# Editing a minibinder against an IS116/IS110/IS902 transposase

The target is an IS116/IS110/IS902 transposase from Alphaproteobacteria, possibly a single domain of it.

Target sequence: MQILTFGAPTAANIGTIFAAIELSQKTWLITVHSPDQGRMSRYKLEGGDHAGLLALIAKIRVRAAQKLGSEPRVASCYEAGYDGFWLHRLLVAAGIDNLVFDPASIAVEQRARRAKTDRIDGELLLRTLMAHLRGEPRVVRIVRVPTVEQEDARRISRERDRLVTEQTAHTNRIKALLRLSGLQVGNPRRRNWLTWLEQQRDWQDQPLPPHVMAEVKREHARLMLVREQLAALEQSQDTTQASAVPARMATRREQLQRLKGVGPAFATTLAGELFYKEFRNRREVASYCGLTPSPWKSGGIDREQGISKAGNPHVRQKAIELTWLWILHQPDSALSRWFRARTLNAGKRARRIAIVALARKLIVALWRYLETGLVPEDALMKA

Starting binder: MTREEEEDKLDELLFEFILHHAENGGNGEKTKKMLEKILKLFEKFSEDYSEGFKEFIEELRKEYN

Folding the sequences together gives this model.
């Protein structure tokens, strides 16, 4: 009879302090397993207290070194989230072997997640860290932390998305306010628009109500500021002051916009969040977008890349959204014909599968277009 | 309806609209009714969609009004 040994310690893990960090805006919870103790310890810090975190870890390290007679290593983890990667970089600079976990890759029963919070508790994170460092396969996916420059380059597309949303909102509010007086509004961004506005009358040939007029003027001022900021953002991409933005991103943004149906927002997003990267093959592209067909690949089959099972959620979402624009604006492209044929007489589930499959094929076709100049089969360019 | 069911409904409406648009020989009233349903349902989820997709939906509104 052979007894299975799970997670036998390696030389790297003997005498190691393990820390799982739960991050929230108000509170940081740290769950620690130290080799000088027989049980987990839990600590609470105020959210953002990175100095306190380092001091806590240093104190635990000193205490353990005194008991063990040698200086222990420190390994830590936290889930990827909305706070970026600055804490990871801080921990690494302090000599802590920190790993950022893809939360979607942690094996958690679906029922337990729905019955509790959406967050993974510190004990589970800690056990996951220890299992991973023992060499257990398919326990968790480690996020590849981008450089500061790569992370910063993503800000341009996200800010542009926000500013365009604000521009649309201000325009729509102006139109709505003027409809109260029966006016159809032209382009409120035109030169001399405020002069035109001052001359307008309502459906009864009366002056516009003073509070409506004042609100329209304030909305117009906000619209003009947003347009100024959009122009400055786009100019910074084109000048030496935009030198932190890789030339690769700018070139690929322009190339994508040449395709019919691909507007500035999608082109900026795809160039800044996906196609700034070098990919070796179509599988890497699809895997980064989380558009692979196999759900069990999240178990670490492709460990070399360290790519999350879910991929980049922002890119995945936008790739799926782009399929609707593509089908409408490129109806005669080979991909659109494939989609219609695949979904002919198809049920609801088959249609959903086909949309995800189209997103994968489209992203791969766009990648080839950017690498080779080959336009996707039967797709049209803008004039 | 659950959130997932509403998203599925939007996907089905977009599918039927695009298919009908590709094959439309003159039923403008059916197309407008489909678009009205899409717009109503989209407004419930507009925060969850990218700016590019919001621009796409606005394009549809303009083309069929």
């Amino acid at each position: 009879m052979q007894i299975l040994t799970f997670g036998a310690p390696t030389a790297a893990n003997i005498g190691t302090i393990f820390a799982a960090i739960e991050l929230s805006q108000k509170t940081w919870l740290i769950t620690v397993h130290s080799p000088d103790q027989g049980r987990m310890s839990r600590y609470k810090l105020e959210g953002g207290d990175h100095a306190g975190l380092l001091a806590l870890i240093a104190k635990i390290r000193v205490r353990a070194a005194q008991k063990l007679g040698s200086e222990p290593r420190v390994a830590s983890c936290y889930e990827a989230g909305y706070d970026g990667f600055w804490l990871h970089r801080l921990l690494v600079a302090a000599g802590i072997d920190n790993l950022v976990f893809d939360p979607a890759s942690i094996a958690v029963e679906q029922r337990a997640r729905r019955a509790k919070t959406d967050r993974i508790d510190g004990e589970l994170l800690l056990r996951t860290l220890m299992a991973h460092l023992r060499g257990e396969p398919r326990v968790v996916r480690i996020v590849r932390v981008p450089t500061v420059e790569q992370e910063d380059a993503r800000r341009i597309s996200r800010e542009r998305d926000r500013l365009v949303t604000e521009q649309t909102a201000h325009t729509n509010r102006i139109k709505a306010l003027l409809r109260l007086s029966g006016l159809q509004v032209g382009n409120p961004r035109r030169r001399n628009w405020l002069t035109w506005l001052e001359q307008q009358r309502d459906w009864q040939d009366q002056p516009l109500p003073p509070h409506v007029m004042a609100e329209v003027k304030r909305e117009h001022a906000r619209l003009m500021l947003v347009r100024e900021q959009l122009a400055a953002l786009e100019q910074s991409q084109d000048t030496t002051q935009a030198s932190a933005v890789p030339a690769r991103m700018a070139t690929r943004r322009e190339q994508l916009q040449r395709l019919k149906g691909v507007g500035p927002a999608f082109a900026t997003t795809l160039a800044g969040e996906l196609f700034y990267k070098e990919f070796r093959n179509r599988r890497e592209v699809a895997s980064y977008c989380g558009l692979t067909p196999s759900p069990w690949k999240s178990g670490g089959i492709d460990r070399e890349q360290g790519i999350s099972k879910a991929g980049n959620p922002h890119v995945r979402q936008k790739a799926i959204e782009l399929t609707w624009l593509w089908i409408l604006h490129q109806p005669d492209s080979a991909l659109s014909r494939w989609f219609r044929a695949r979904t002919l007489n198809a049920g609801k589930r088959a249609r959903r599968i086909a949309i995800v499959a189209l997103a994968r094929k489209l992203i791969v076709a766009l990648w080839r277009y950017l690498e080779t100049g080959l336009v996707p089969e039967d797709a049209l360019m803008k004039a | 309806m659950t959130r997932e069911e509403e998203e599925d409904k939007l996907d089905e409406l977009l599918f039927e609209f695009i298919l009908h648009h590709a094959e439309n020989g003159g039923n403008g009233e059916k197309t407008k009714k489909m678009l009205e349903k899409i717009l109503k349902l989209f407004e419930k989820f507009s925060e969850d969609y990218s700016e590019g997709f919001k621009e796409f939906i606005e394009e549809l509104r303009k083309e069929y009004n």

All structures and binding effects here are computational predictions, with no experimental measurements behind them.

1. Phe56Trp is a better predicted binder than the starting design and becomes the incumbent. In the binder's third helix, Phe56 lies against target Trp324, Leu325 and Leu328. Tryptophan keeps those contacts and reaches target His329, forming a hydrogen bond as binder Glu59 loses its own. A larger ring with a polar NH plausibly suits this hydrophobic patch and its polar edge.

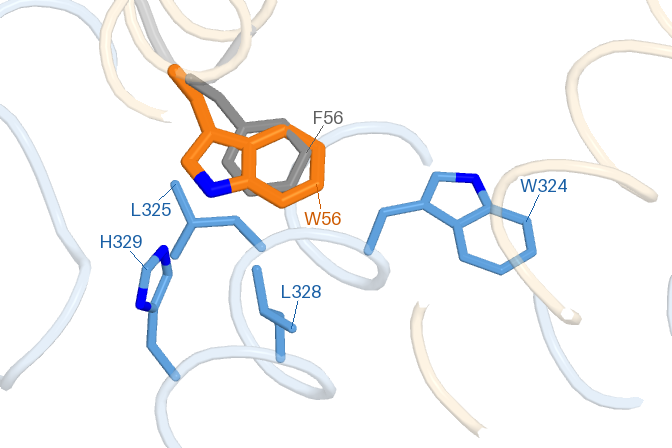
Phe56Trp beside target Trp324, Leu325, Leu328 and His329, with the old side chain gray, the new one orange and target residues blue. Throughout, dashed lines are the polar contacts of just the one model drawn; a bond that most other predictions lack is treated as absent in the text.

2. Glu12Asp+Phe15Tyr, both in the first helix, ranks about level with the incumbent and is set aside. Aspartate preserves the salt bridge to target Lys348. Tyrosine retains phenylalanine's contacts with target Trp324, Phe339, Thr343 and Arg351 and adds hydrogen bonds to Thr343, yet the pair brings no net gain.

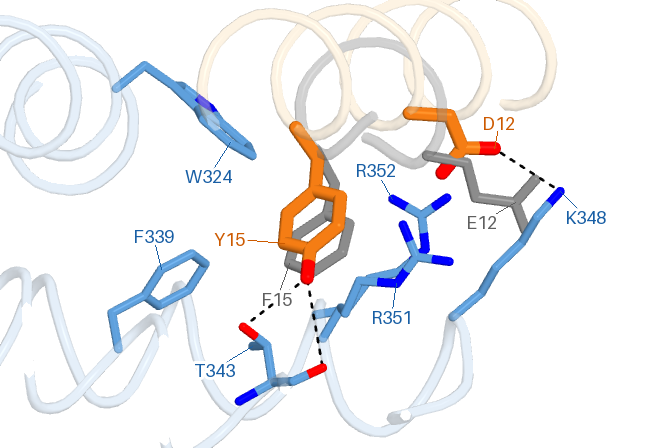
Glu12Asp and Phe15Tyr with target Trp324, Phe339, Thr343, Lys348 and Arg351.

3. Tyr49Leu ranks far lower and is dropped. Tyr49, in the loop between the binder's second and third helices, rests against target Glu321. With leucine, no reliable placement emerges. The ring may support the loop, but its contact alone does not explain so large a loss.

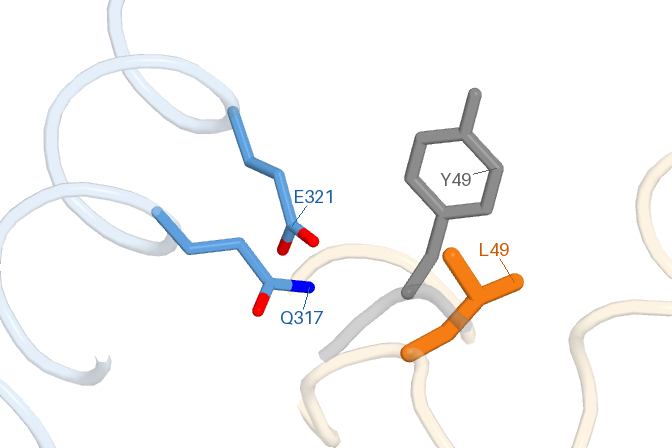
Tyr49Leu near target Gln317 and Glu321.

4. Ser46Tyr+Glu51Pro is favored by the calculation and becomes the incumbent. In the second helix, tyrosine reaches target Arg191, where serine had no steady partner. Proline gives up glutamate's contact with target Val164 and only grazes Ala265, whose backbone now hydrogen-bonds to binder Glu55. Proline may steady the start of the third helix, though neither edit can be credited alone.

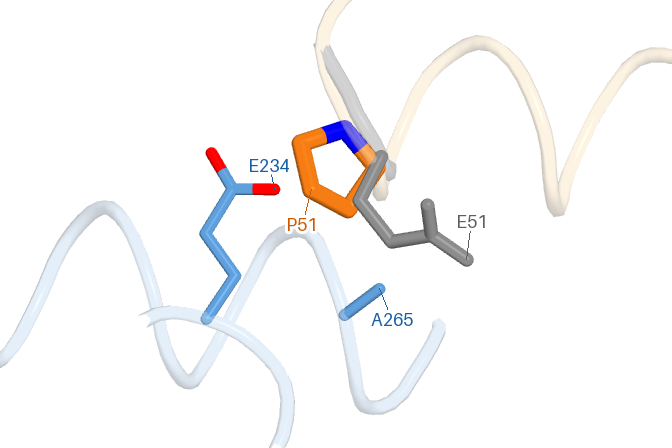
Glu51Pro near target Glu234 and Ala265.

5. Gly52Pro is strongly disfavored and is not kept. Gly52, early in the third helix, just brushes target Ala265 and Phe266, and the proline variant has no dependable bound arrangement. Proline restricts the backbone, which this particular design may not accommodate; the contacts do not settle the cause.

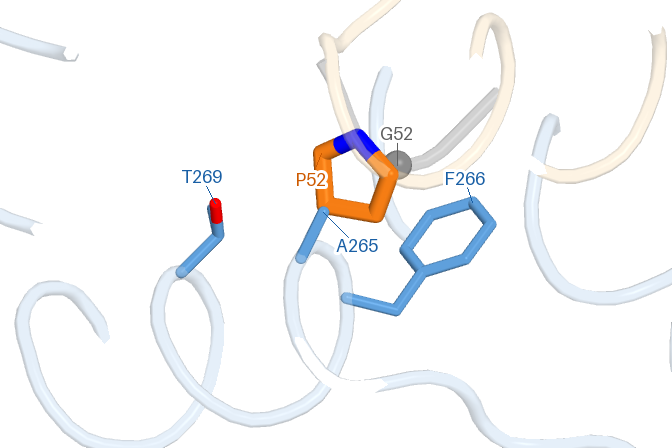
Gly52Pro with target Ala265, Phe266 and Thr269.

6. Glu12Ser+Glu47Pro is a poorer predicted binder, so the incumbent stays. Two salt bridges disappear: binder Glu12 to target Lys348, and Glu47, in the second helix, to target Arg227. Serine hardly reaches Lys348, proline skims target Val164 and Thr168, and the binder shifts. Losing either charge pair could contribute.

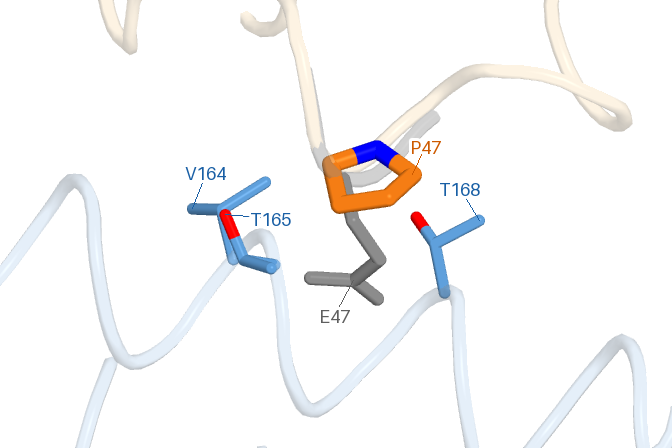
Glu47Pro near target Val164, Thr165 and Thr168.

7. Glu47Tyr ranks worse and is discarded. The ring settles against target Gln167, Arg189 and Leu230, but the salt bridge to Arg227 is gone. In this design, the added packing apparently does not repay the lost charge pairing.

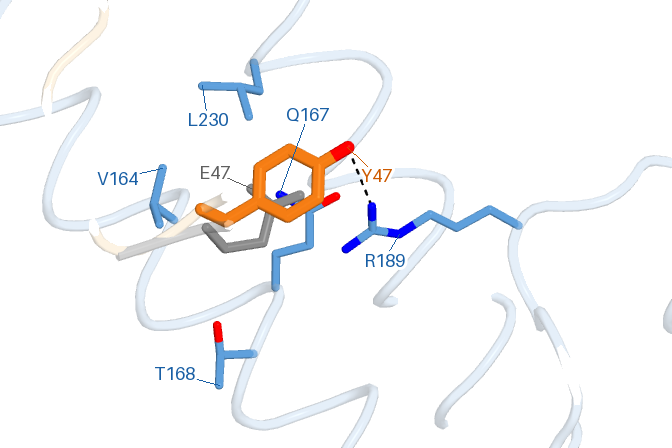
Glu47Tyr among target Val164, Gln167, Thr168, Arg189 and Leu230.

8. With Phe15Arg, the design ranks far lower, and the incumbent stands. Arginine still meets target Trp324 and Arg351 but loses Phe339 and Thr343, and it puts a positive charge beside that of Arg351. Binder Glu12 also switches its salt bridge from target Lys348 to Arg351. Lost aromatic packing and repulsion are both likely costs.

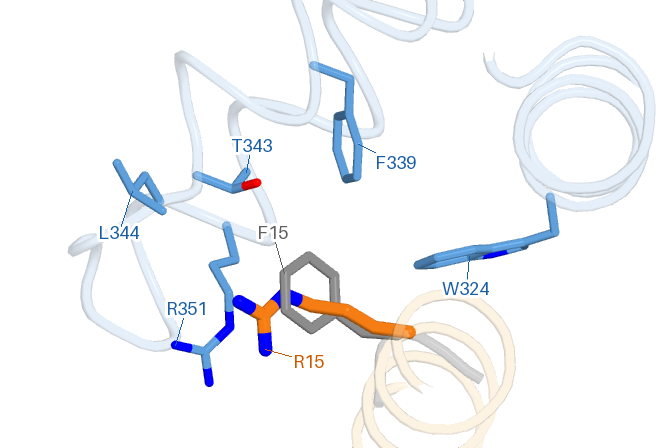
Phe15Arg with target Trp324, Phe339, Thr343 and Arg351.

9. The calculation strongly disfavors Phe15Asp+Phe53Ile, which is dropped. The variant removes the ring nestled among target Trp324, Phe339, Thr343 and Arg351, along with a third-helix ring against target Glu321, and yields no credible complex. Aspartate could in principle pair with Arg351, so the result suggests that position 15 needs a ring more than a charge, although Phe53Ile may share the blame.

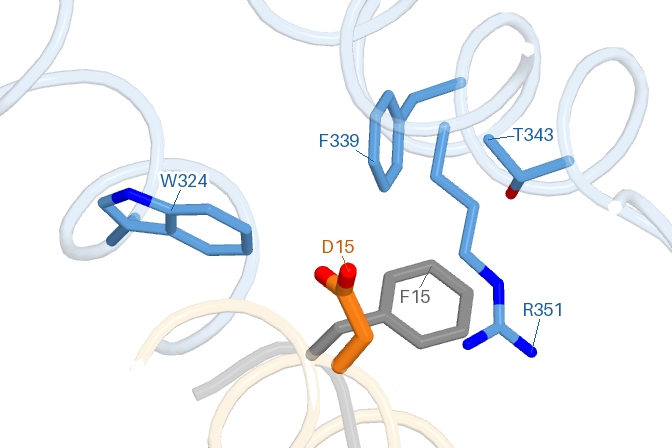
Phe15Asp with target Trp324, Phe339, Thr343 and Arg351.

10. Phe15Tyr+Ile18Val ranks higher and takes over as the incumbent. Tyrosine again keeps the aromatic packing and hydrogen-bonds to the side chain and backbone of target Thr343. One turn along the helix, the smaller valine touches the same target residues as isoleucine: Trp324, Ile327 and Leu328. Since Phe15Tyr was also part of the level variant 2, the hydroxyl cannot take sole credit.

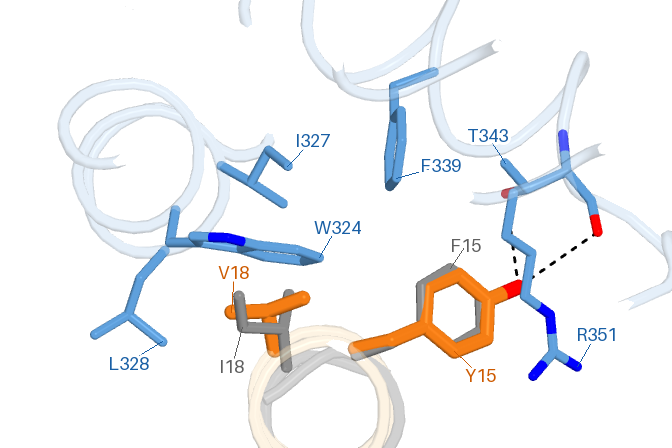
Phe15Tyr and Ile18Val against target Trp324, Ile327, Leu328, Phe339, Thr343 and Arg351.

11. Asp11Phe+Ala22Ile, both in the first helix, leaves the ranking essentially unchanged and is not carried forward. Aspartate touches only target Trp324, whereas phenylalanine also covers Arg351, Arg352 and Ile355. Isoleucine reaches target Ile327 and Pro331, where alanine had no steady contact. Losses elsewhere may offset these gains, including the packing of binder Trp56 against target His329 and of binder Leu60 against target Leu328.

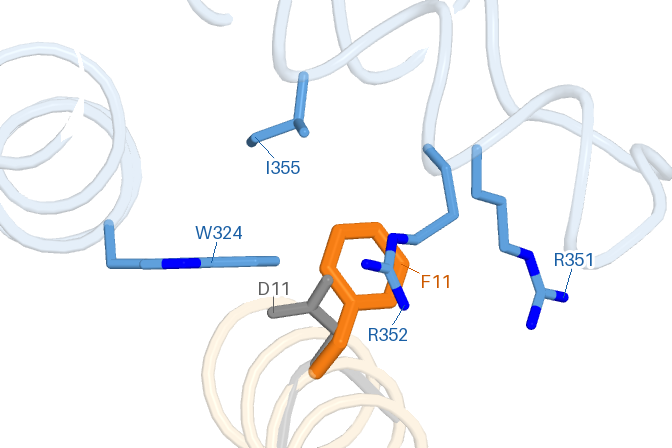
Asp11Phe with target Trp324, Arg351, Arg352 and Ile355.

12. Leu14Tyr+Ser50Glu is a much poorer predicted binder and is discarded. In the incumbent, Leu14 of the first helix leans on target Trp324, while loop residue Ser50 lies against target Lys318 and hydrogen-bonds to Glu321 through both backbone and side chain. The variant cannot be placed reliably. Glutamate would bring bulk and like charge next to Glu321, and tyrosine could crowd Trp324; either may be responsible.

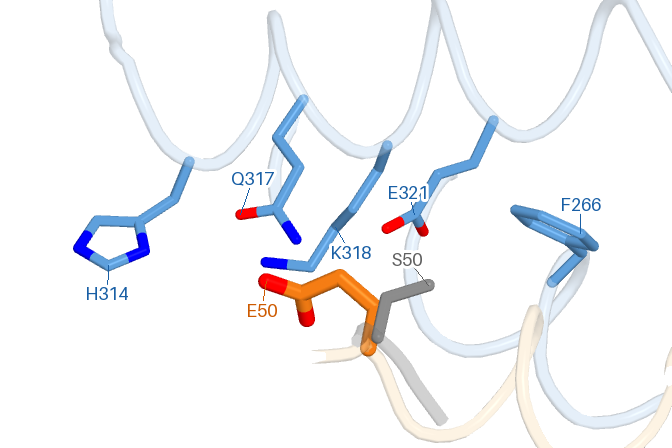
Ser50Glu near target Gln317, Lys318 and Glu321.

13. Asp11Phe+Glu47Gln+Asn65Ser ranks better and is the new incumbent. Phenylalanine again spreads across target Trp324, Arg351, Arg352 and Ile355, while binder Tyr49 regains contact with target Glu321 and binder Phe53 with Trp324 and Leu325. Positions 47 and 65, the latter at the binder's end, have no steady partner before or after, so Glu47 no longer has a salt bridge to lose. The ring is the most visible contributor, but its level result in variant 11 leaves the credit uncertain.

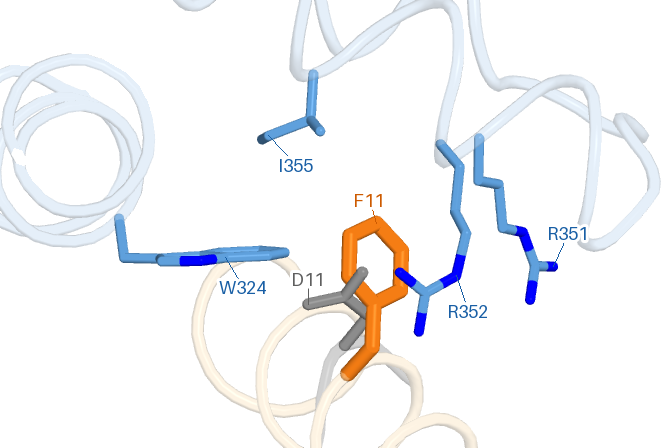
Asp11Phe with target Trp324, Arg351, Arg352 and Ile355.

14. Gly52Pro, now made on this incumbent, is favored by the calculation and is kept. Where glycine only brushes target Ala265 and Phe266, the proline ring sits against both and against Thr269, plausibly filling a small gap. The same edit ranked far lower in variant 5, so its value depends on the rest of the binder. Which intervening change matters is unknown.

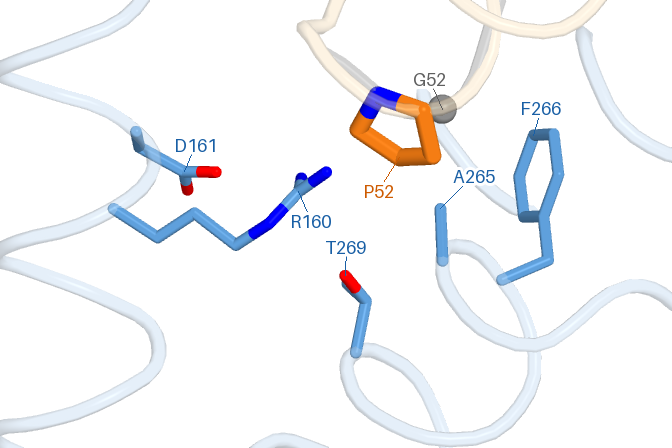
Gly52Pro with target Ala265, Phe266 and Thr269.

15. Phe11Trp+Ser50Lys ranks far worse and is dropped, with no trustworthy bound arrangement. Tryptophan may be too large for phenylalanine's place among target Trp324, Arg351, Arg352 and Ile355. Lysine removes the serine hydroxyl that bonds to target Glu321 and brings positive charge toward Lys318. Long side chains of both charges at position 50 have now accompanied large losses, suggesting a need for something small, though neither was tested alone.

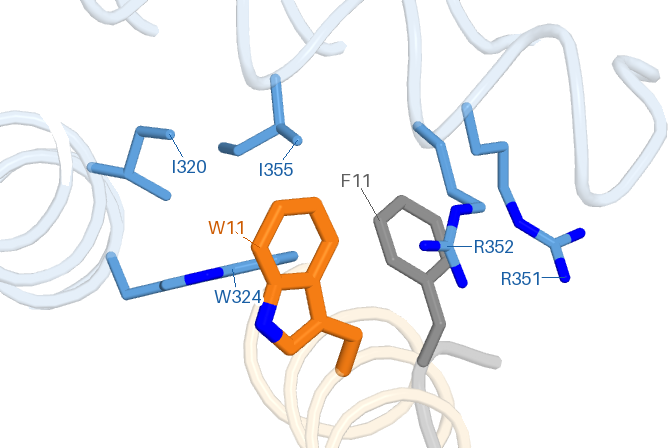
Phe11Trp among target Ile320, Trp324, Arg351, Arg352 and Ile355.

16. Lys40Ala+Lys54Arg ranks about the same, leaving the incumbent in place. Position 40, in the second helix, has no steady target contact with either side chain. In the third helix, arginine reaches target Val164 where lysine did not, without an evident benefit.

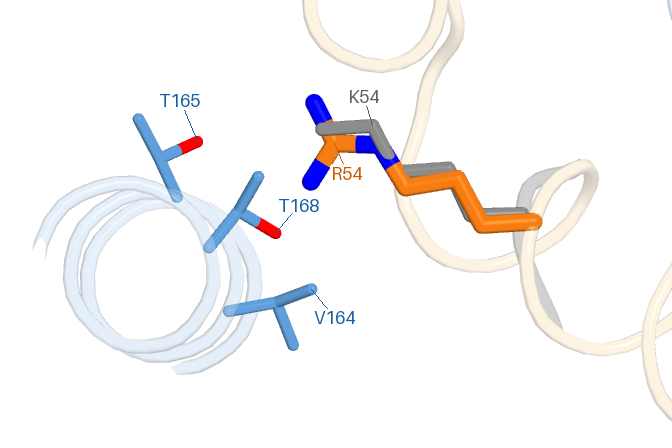
Lys54Arg near target Val164, Thr165 and Thr168.

The best design overall is variant 14, a far better predicted binder than the start, with a confidently modelled interface. It carries Asp11Phe+Phe15Tyr+Ile18Val+Ser46Tyr+Glu47Gln+Glu51Pro+Gly52Pro+Phe56Trp+Asn65Ser.

Final binder: MTREEEEDKLFELLYEFVLHHAENGGNGEKTKKMLEKILKLFEKFYQDYSPPFKEWIEELRKEYS

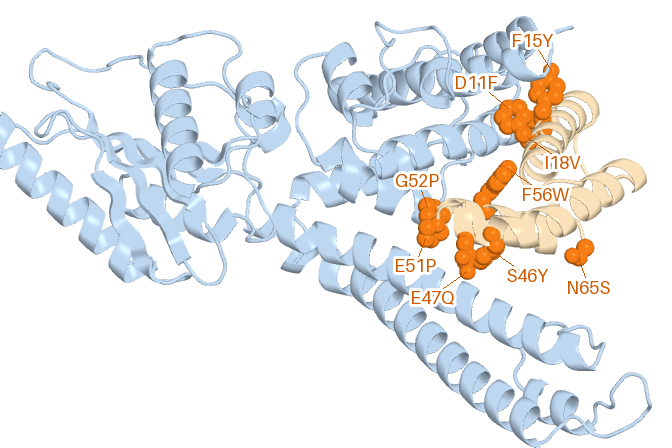
The whole final complex, with the target pale blue, the binder pale orange and side chains that differ from the start as orange spheres.

For this target, the predictions favor a hydrophobic, largely aromatic face around its Trp324, Leu325 and Leu328. Binder Phe11, Leu14, Tyr15 and Val18 supply it from the first helix, and Phe53 and Trp56 from the third. The clearest preferences are an aromatic ring at 15 and tryptophan at 56, where it also bonds to target His329. Acidic residues at binder positions 7, 8 and 12 complement target Arg351 and Arg352. In the loop, the predictions favor keeping Tyr49 and the small, hydrogen-bonding Ser50 against target Glu321. Proline at 52 suits the target's Ala265, Phe266 and Thr269, but only in the later design.

The calculations argue against charge at position 15, leucine at 49 and trading an established salt bridge for peripheral packing. Less certainly, because these edits came in pairs, they also argue against long charged side chains at 50, larger residues at 11 and 14, and losing the ring at 53.